# Nanobody substitutions against an MmcQ/YjbR family protein

A loop tyrosine, with its broad ring and hydrogen-bonding hydroxyl, is the most distinctive residue of this site on the target, an MmcQ/YjbR family DNA-binding protein.

Target sequence: MFRDDDPHLAIVRRHALALPDAQEKVSHGRPAFYTTKVFAYFGGSVRLGPGDFEQHDAAVMVLPDAADEPALRQDPRFWSPAYLGPSGWLGIDLVDLDETELGELLDASYRRTASARLIRRLDASDA

Starting nanobody: EVQLVESGGGLVQPGGSLRLSCAASGFTITDYYTYWVRQAPGKGLEWVSEIGGNGITLKYPQSVRGRFTISRDNAKNTLYLQMNSLRPEDTAVYYCAKESIPLGGPSPEGYKEVRGQGTLVTVSS

Backbone model:
């Protein structure tokens, strides 16, 4: 569950929706940011076992740059999302997360999921 | 229609072995977390084994570790529980279960599962 006026959500929206053609929808009761594929979720959970979940409502789940993944998994701020973790996704709480770092995580996830055309548009705007 | 049908329960002496089967239909067993839970008389549900969709993640609580082994046959869409060195405290109805959300999606807002009707295992002299 999330509140539409959550200040953490507002921060995630600002960064995620600035990416080319990014849109927002609600997926299983949580905001999801996507183009053709979802590149980020607001909120998530760690599955400790059947019916046993640790909730992280003020968090983002992203698909990290593949080269960075081993180092990020050693970083204690990151956790393995319940159903997305086996597919390489990582979660991180937004409390005390630097907005520059949030933007970099969202950018990396976008680049793993978006079309080549959209990535070229993103590269052009970064120039 | 999603269905899970357990079989293989029965009466066994302490130290004996049983193999439970769970025939799944209406879904592909490899797309979900699937697991075995049990309910001893007058007790709540206790998780006893889990296998992830990729077949690599196998989990057991300490009460059964080393004695129980979860496995599956993907071609038959069937989950198994091999139970060895059975003890009287293993007496329970054993249920096969799956979670409602497939792997590769976000965490659900609430937990939901589908369970079979169960198979009784009685461990007694």
């Amino acid at each position: 569950m999330f509140r539409d006026d959550d200040p953490h959500l507002a921060i995630v929206r600002r960064h995620a929706l600035a990416l080319p053609d990014a849109q927002e929808k609600v997926s299983h009761g949580r905001p999801a940011f996507y183009t053709t594929k979802v590149f980020a979720y607001f909120g998530g959970s760690v599955r400790l076992g059947p019916g046993d979940f640790e909730q992280h409502d003020a968090a983002v789940m992203v698909l990290p740059d593949a080269a960075d993944e081993p180092a990020l998994r050693q970083d204690p701020r990151f956790w393995s999302p319940a159903y997305l973790g086996p597919s390489g996704w990582l979660g991180i709480d937004l409390v005390d997360l630097d907005e520059t770092e949030l933007g970099e995580l969202l950018d990396a996830s976008y680049r793993r999921t978006a079309s080549a055309r959209l990535i070229r548009r993103l590269d052009a705007s970064d120039a | 229609e999603v269905q899970l049908v357990e079989s293989g329960g029965g009466l066994v002496q302490p130290g004996g072995s049983l193999r439970l089967s769970c025939a799944a239909s209406g879904f592909t067993i490899t797309d979900y977390y699937t697991y075995w839970v049990r309910q001893a008389p007058g007790k709540g549900l206790e998780w006893v084994s889990e296998i992830g969709g990729n077949g690599i993640t196998l989990k057991y609580p300490q009460s059964v570790r080393g004695r129980f082994t979860i496995s599956r046959d993907n071609a038959k869409n069937t989950l198994y529980l091999q139970m060895n060195s059975l003890r009287p405290e293993d007496t329970a109805v054993y249920y096969c279960a799956k979670e409602s959300i497939p792997l590769g999606g976000p965490s659900p807002e609430g937990y939901k599962e589908v369970r079979g009707q169960g198979t009784l295992v009685t461990v007694s002299s």

All structures and binding outcomes here are computed rather than measured. Each design is compared with the template, the best design up to that point. Numbering runs sequentially along each chain and follows no antibody scheme.

## Gly52 to Phe and Glu109 to His

The binder's Gly52 in CDR2 becomes Phe, and Glu109 in CDR3 becomes His. Their original contacts are unknown because the starting nanobody cannot be placed reliably. The variant shows better predicted binding and becomes the template.

Phe52 rests against target Pro86, while His109 contacts target Met1 and Gly29 and hydrogen-bonds to their backbones. Either ring may help anchor the binder.

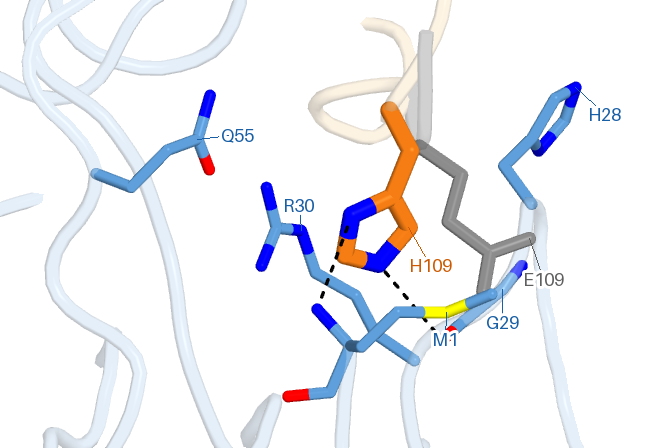
Glu109 to His near target Met1 and Gly29, with the old side chain gray, the new one orange and target residues blue. Dashes in these pictures mark polar contacts in a single prediction; the description keeps to bonds found in a majority of the models.

## Pro108 to His

Binder Pro108, a CDR3 residue lying against target Tyr83, becomes His. Predicted affinity stays about the same, and the template is kept.

His108 meets target His28 instead. Hydrogen bonds from binder Ser107 to target Arg30 and from binder His109 to target Met1 disappear, as does binder Glu50's contact with target Pro50. The new contact may roughly offset these losses.

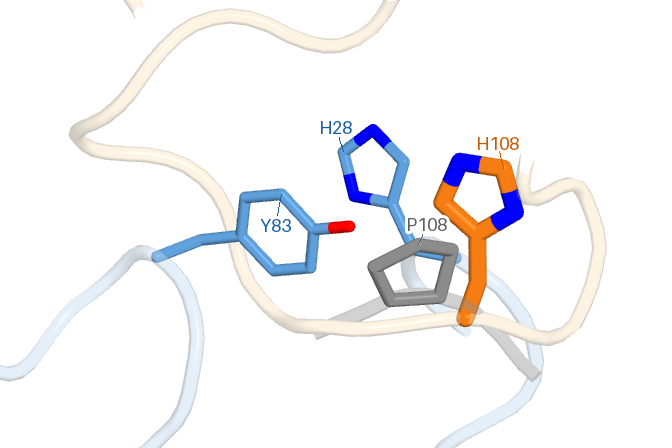
Pro108 to His beside target His28 and Tyr83.

## Glu50 to Met

Met replaces CDR2 Glu50, which forms a salt bridge with target Arg47 and touches target Pro50. The expectation is that this greatly weakens binding.

The binder no longer has a dependable placement. Met has similar reach but no charge, so the missing salt bridge is the likely cause.

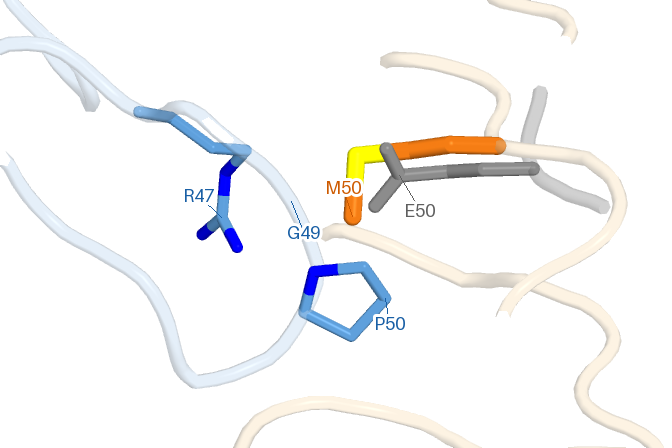
Glu50 to Met beside target Arg47 and Pro50.

## Pro106 to Phe

CDR3 Pro106, nestled against target His28 and Tyr41, becomes Phe. The modelled verdict on this target is a probable impairment.

The complex is too uncertain to assign new contacts. Phe may be too bulky here, or the loop may need proline's constrained backbone.

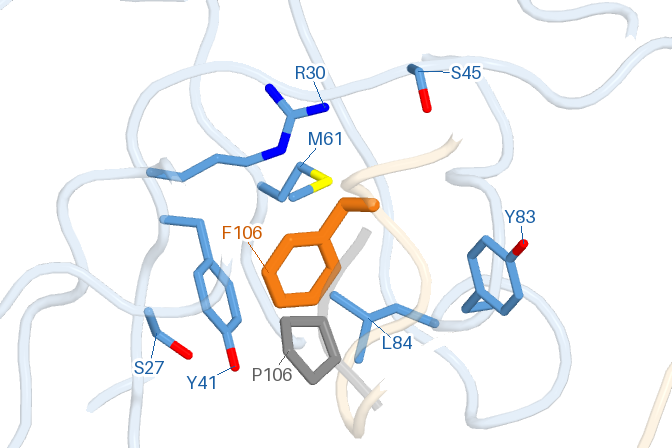
Pro106 to Phe, overlaid on the template's pose, near target Arg30, Tyr41 and Leu84.

## Tyr33 to Asp and Pro102 to Phe

CDR1 Tyr33 becomes Asp, and CDR3 Pro102 becomes Phe. Tyr33 lies against target Arg47 and Tyr83 and hydrogen-bonds to the latter's backbone, whereas Pro102 only grazes Tyr83. This binder is predicted to engage the target far less tightly than the template does.

No reliable binding geometry emerges. Asp probably cannot reproduce the tyrosine's packing, though Phe102 could also disturb CDR3.

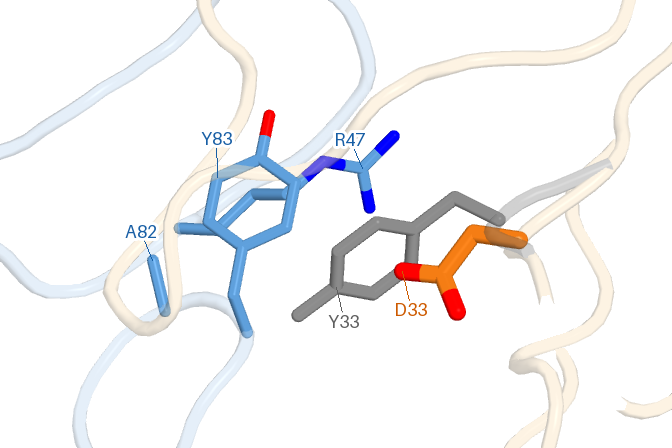
Tyr33 to Asp, overlaid on the template's pose, near target Arg47 and Tyr83.

## Glu50 to Phe and Tyr111 to Phe

Phe replaces both binder Glu50, the partner of target Arg47, and CDR3 Tyr111, which contacts target Pro50, Gly51 and Phe53. With both substitutions applied, binding is expected to fall sharply.

The binder's position becomes uncertain. Losing the acid fits the Met50 result, while the cost of losing Tyr111's hydroxyl remains unknown.

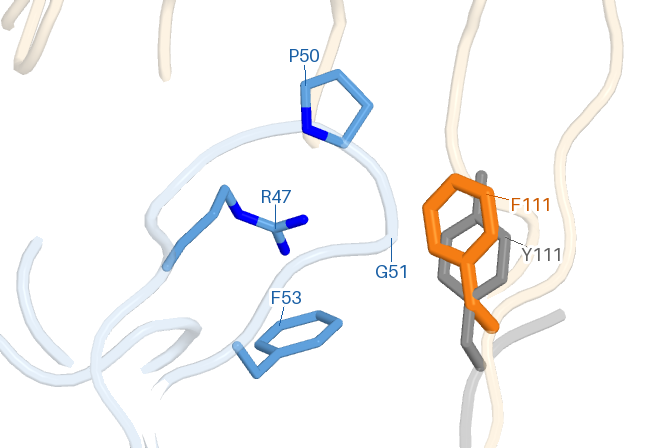
Tyr111 to Phe near target Pro50, Gly51 and Phe53.

## Ser107 to Lys and Pro108 to Leu

In CDR3, Lys replaces Ser107, whose backbone hydrogen-bonds to target Arg30, and Leu replaces Pro108, which touches target Tyr83. The variant shows much poorer predicted binding.

It cannot be docked with confidence. A positive charge near target Arg30 may be unfavorable, and the two larger side chains could reshape the loop.

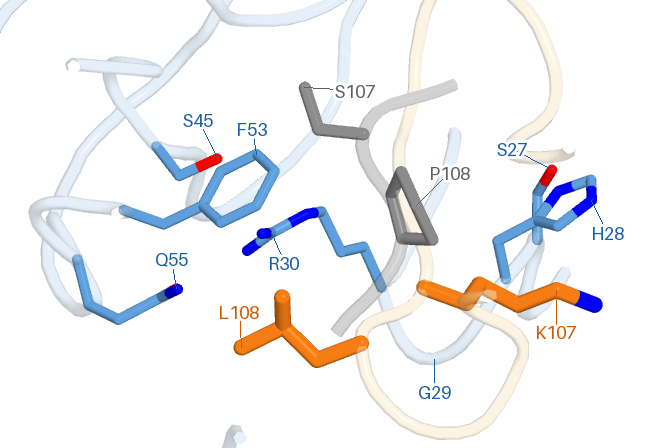
Ser107 to Lys and Pro108 to Leu, overlaid on the template's pose, near target His28, Arg30 and Phe53.

## Glu50 to Asp and Ile101 to Val

Binder Glu50, paired with target Arg47, shortens to Asp, and CDR3 Ile101, against target Tyr83, shortens to Val. Predicted affinity is essentially unchanged, so the template stays.

Asp50 keeps the salt bridge, suggesting that charge matters more than length. Val101 only brushes target Tyr83, but binder Leu103 now reaches that ring and target Pro86. This may compensate for the hydrogen bonds lost by binder Ser107 and His109.

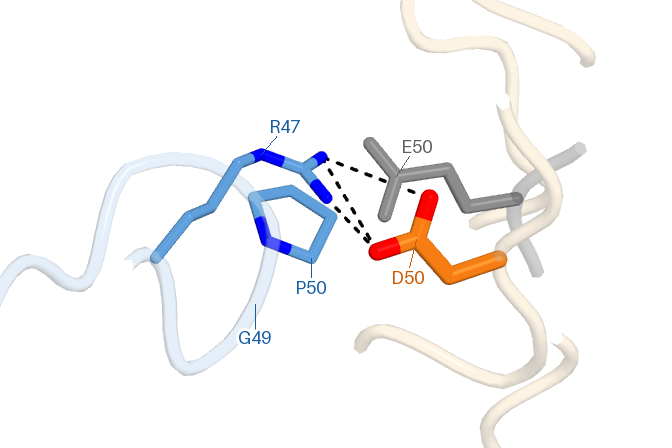
Glu50 to Asp beside target Arg47 and Pro50.

## Tyr35 to Leu and Glu50 to Met

Leu replaces CDR1 Tyr35, which touches target Pro50, and Met replaces binder Glu50 opposite target Arg47. The prediction is that the pair weakens binding severely.

There is no trustworthy complex to inspect. Met50 alone has a similar effect, so this says little about Leu35.

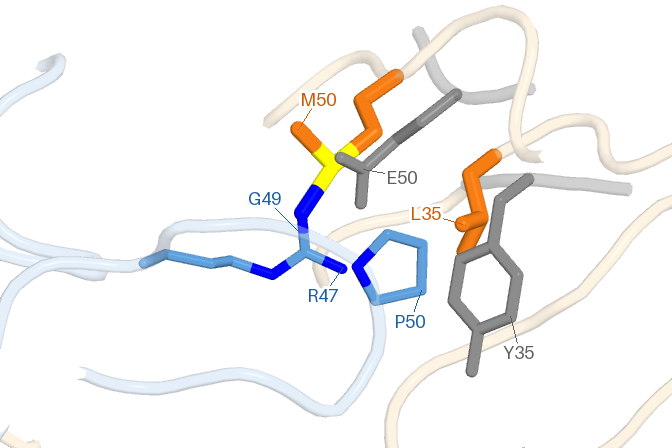
Tyr35 to Leu and Glu50 to Met near target Arg47 and Pro50.

## Ile101 to Leu and Pro106 to Glu

Binder Ile101, against target Tyr83, becomes Leu, and binder Pro106, against target His28 and Tyr41, becomes Glu. The computed result is a probable impairment, and a large one.

No convincing placement is found. A flexible, charged residue may be a poor stand-in for proline beside aromatic rings, although Leu101 could contribute.

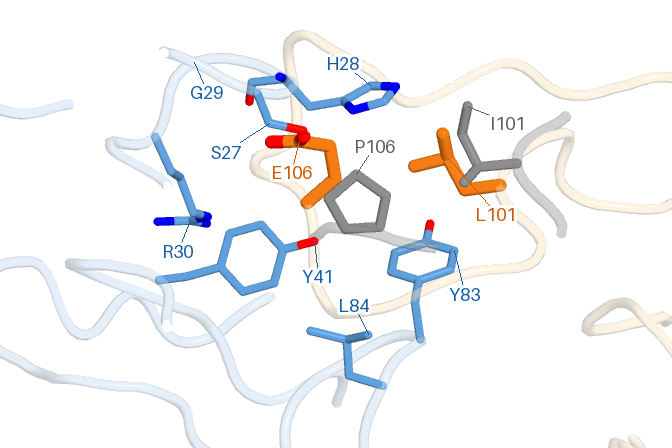
Ile101 to Leu and Pro106 to Glu, overlaid on the template's pose, near target His28, Tyr41 and Tyr83.

## Gly105 to Gln

CDR3 Gly105, in only glancing contact with target Tyr83 and Leu84, becomes Gln. This binder is predicted to engage the target more tightly than the template does, and it takes over that role.

Gln105 lies against target His28, and binder Leu103 gains contact with target Pro86. The added packing seems to outweigh the loss of hydrogen bonds to target Met1, Gly29 and Arg30.

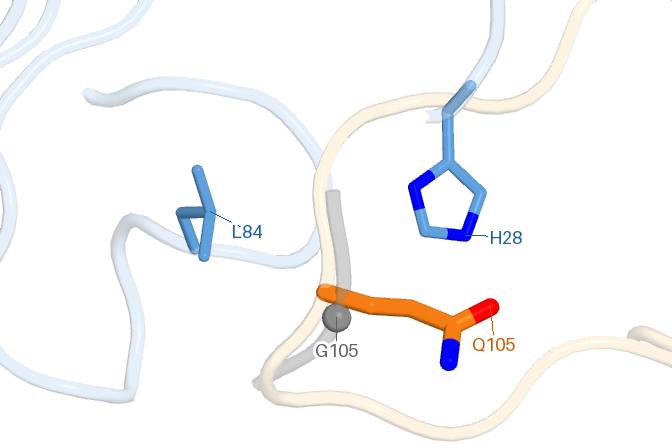
Gly105 to Gln near target His28 and Leu84.

## Pro106 to Leu and Ser107 to Arg

Leu replaces binder Pro106 beside target His28 and Tyr41. Arg replaces binder Ser107, which in this template hydrogen-bonds to target Ser45 and touches target Tyr83. With these substitutions, predicted binding drops steeply.

Leu106 keeps proline's partners and adds target Leu84, while Arg107 contacts target Phe53 and Tyr83. The Ser45 bond goes and binder Pro108 leaves Tyr83, but the contacts do not readily explain so large a fall.

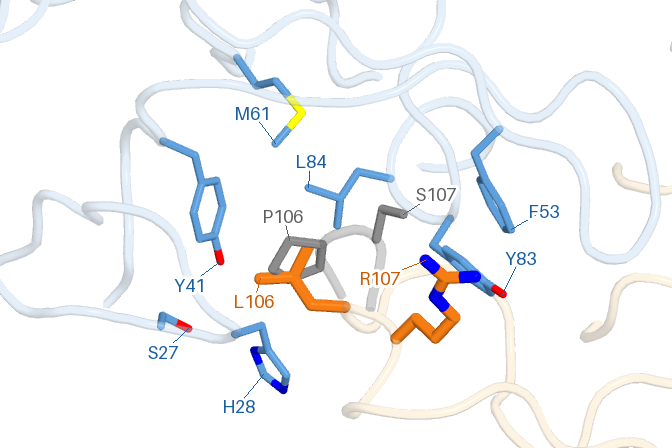
Pro106 to Leu and Ser107 to Arg among target His28, Tyr41, Phe53 and Tyr83.

## Tyr35 to His and Tyr111 to His

His replaces binder Tyr35 and Tyr111, which both touch target Pro50, with Tyr111 also covering target Gly51 and Phe53. The variant shows poorer modelled binding.

His35 keeps its contact, but His111 retains only Gly51. Binder Glu99 loses its packing against target Tyr83, while binder Lys59 gains a hydrogen bond to the backbone of target Arg47. The smaller, more polar rings probably cover this patch less well.

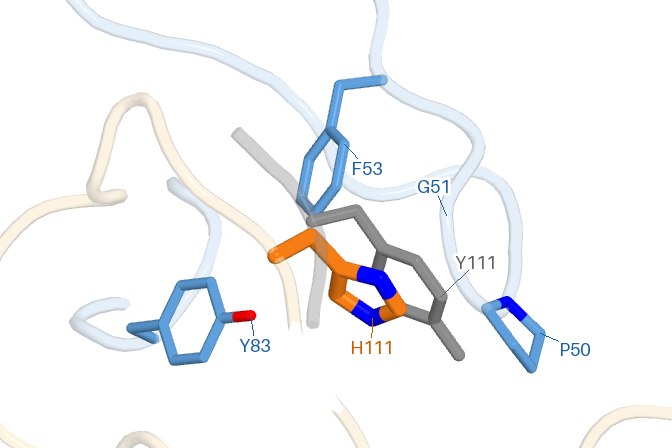
Tyr111 to His near target Pro50, Gly51 and Phe53.

## Glu99 to Asp and Pro108 to His

In CDR3, Glu99 becomes Asp and Pro108 becomes His. Both old residues touch target Tyr83, and Glu99 also hydrogen-bonds to it and forms a salt bridge with target Arg47. Predicted affinity rises substantially, making this the template.

Asp99 preserves both polar interactions. His108 contacts target Phe53 and Tyr83 and takes over binder Ser107's hydrogen bond to target Ser45. New hydrogen bonds join the backbone of binder Pro106 to target Arg30, and binder Tyr111 to the backbone of target Gly51. Because His108 alone makes little difference in the earlier template, any benefit from it may depend on Asp99 or Gln105.

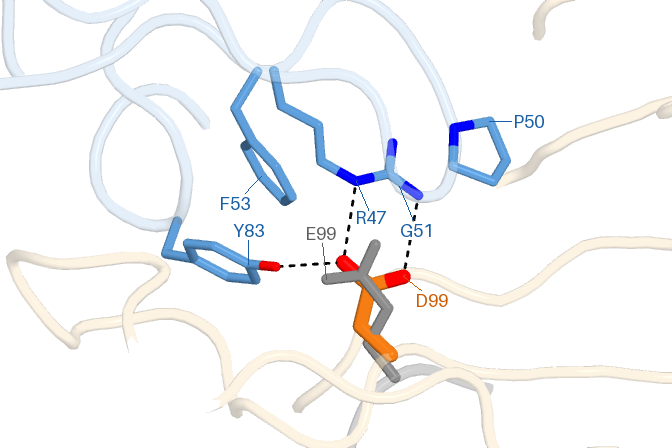
Glu99 to Asp near target Arg47 and Tyr83.

## Ile101 to Val and His108 to Ser

Val replaces binder Ile101 beside target Tyr83, and Ser replaces binder His108 among target Ser45, Phe53 and Tyr83. The pair is expected to weaken binding greatly, and the template stands.

Val101 still reaches Tyr83, but Ser108 finds no lasting partner, and the hydrogen bonds to target Arg30 and Gly51 vanish. Losing the histidine ring is a plausible cause, given that Val101 is tolerated alongside Asp50, but neither substitution is tested alone.

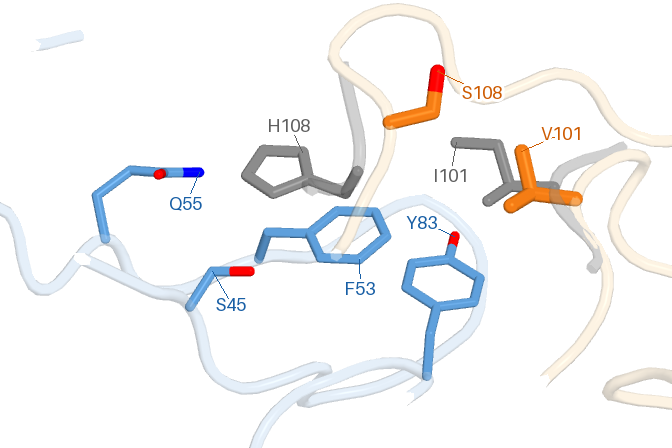
Ile101 to Val and His108 to Ser near target Ser45, Phe53 and Tyr83.

## What this target wants from a binder

The best design overall carries Gly52 to Phe, Glu99 to Asp, Gly105 to Gln, Pro108 to His and Glu109 to His. Its interface is confidently modelled, and its predicted binding is far better than that of the starting nanobody.

Final sequence: EVQLVESGGGLVQPGGSLRLSCAASGFTITDYYTYWVRQAPGKGLEWVSEIFGNGITLKYPQSVRGRFTISRDNAKNTLYLQMNSLRPEDTAVYYCAKDSIPLGQPSHHGYKEVRGQGTLVTVSS

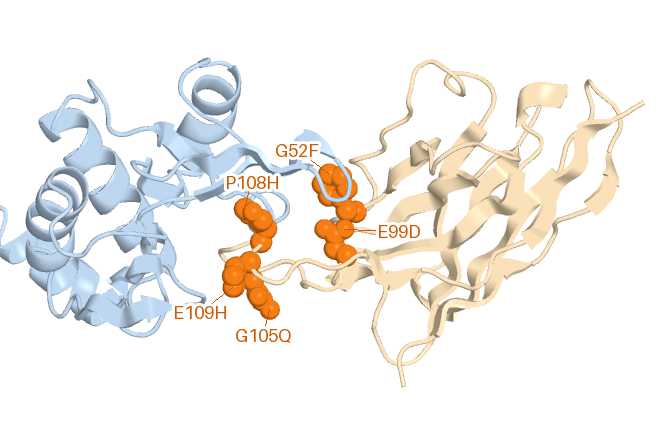
The final complex, with the target pale blue, the binder pale orange and side chains that differ from the start as orange spheres.

The predictions favor a binder that surrounds target Tyr83 and offers acids to target Arg47. Binder Tyr33, Ile101, Leu103 and His108 supply rings and aliphatic surface around the tyrosine, while Asp99 and the Gly104 backbone hydrogen-bond to it. Binder Glu50 and Asp99 pair with the arginine, and Asp also appears acceptable at position 50.

Around that core, they favor binder Gln105 against target His28, binder Pro106 against target His28 and Tyr41, and aromatic residues on the target's loop prolines: Phe52 at Pro86, and Tyr35 and framework Trp47 at Pro50. Binder Tyr111 covers target Gly51 and Phe53, and binder His109 meets target Met1.

The clearest predicted liabilities in the binder are removing the charge at position 50 and replacing Pro106. Paired substitutions also argue, less directly, against long basic residues at 107, Ser at 108, and smaller replacements for the interface tyrosines.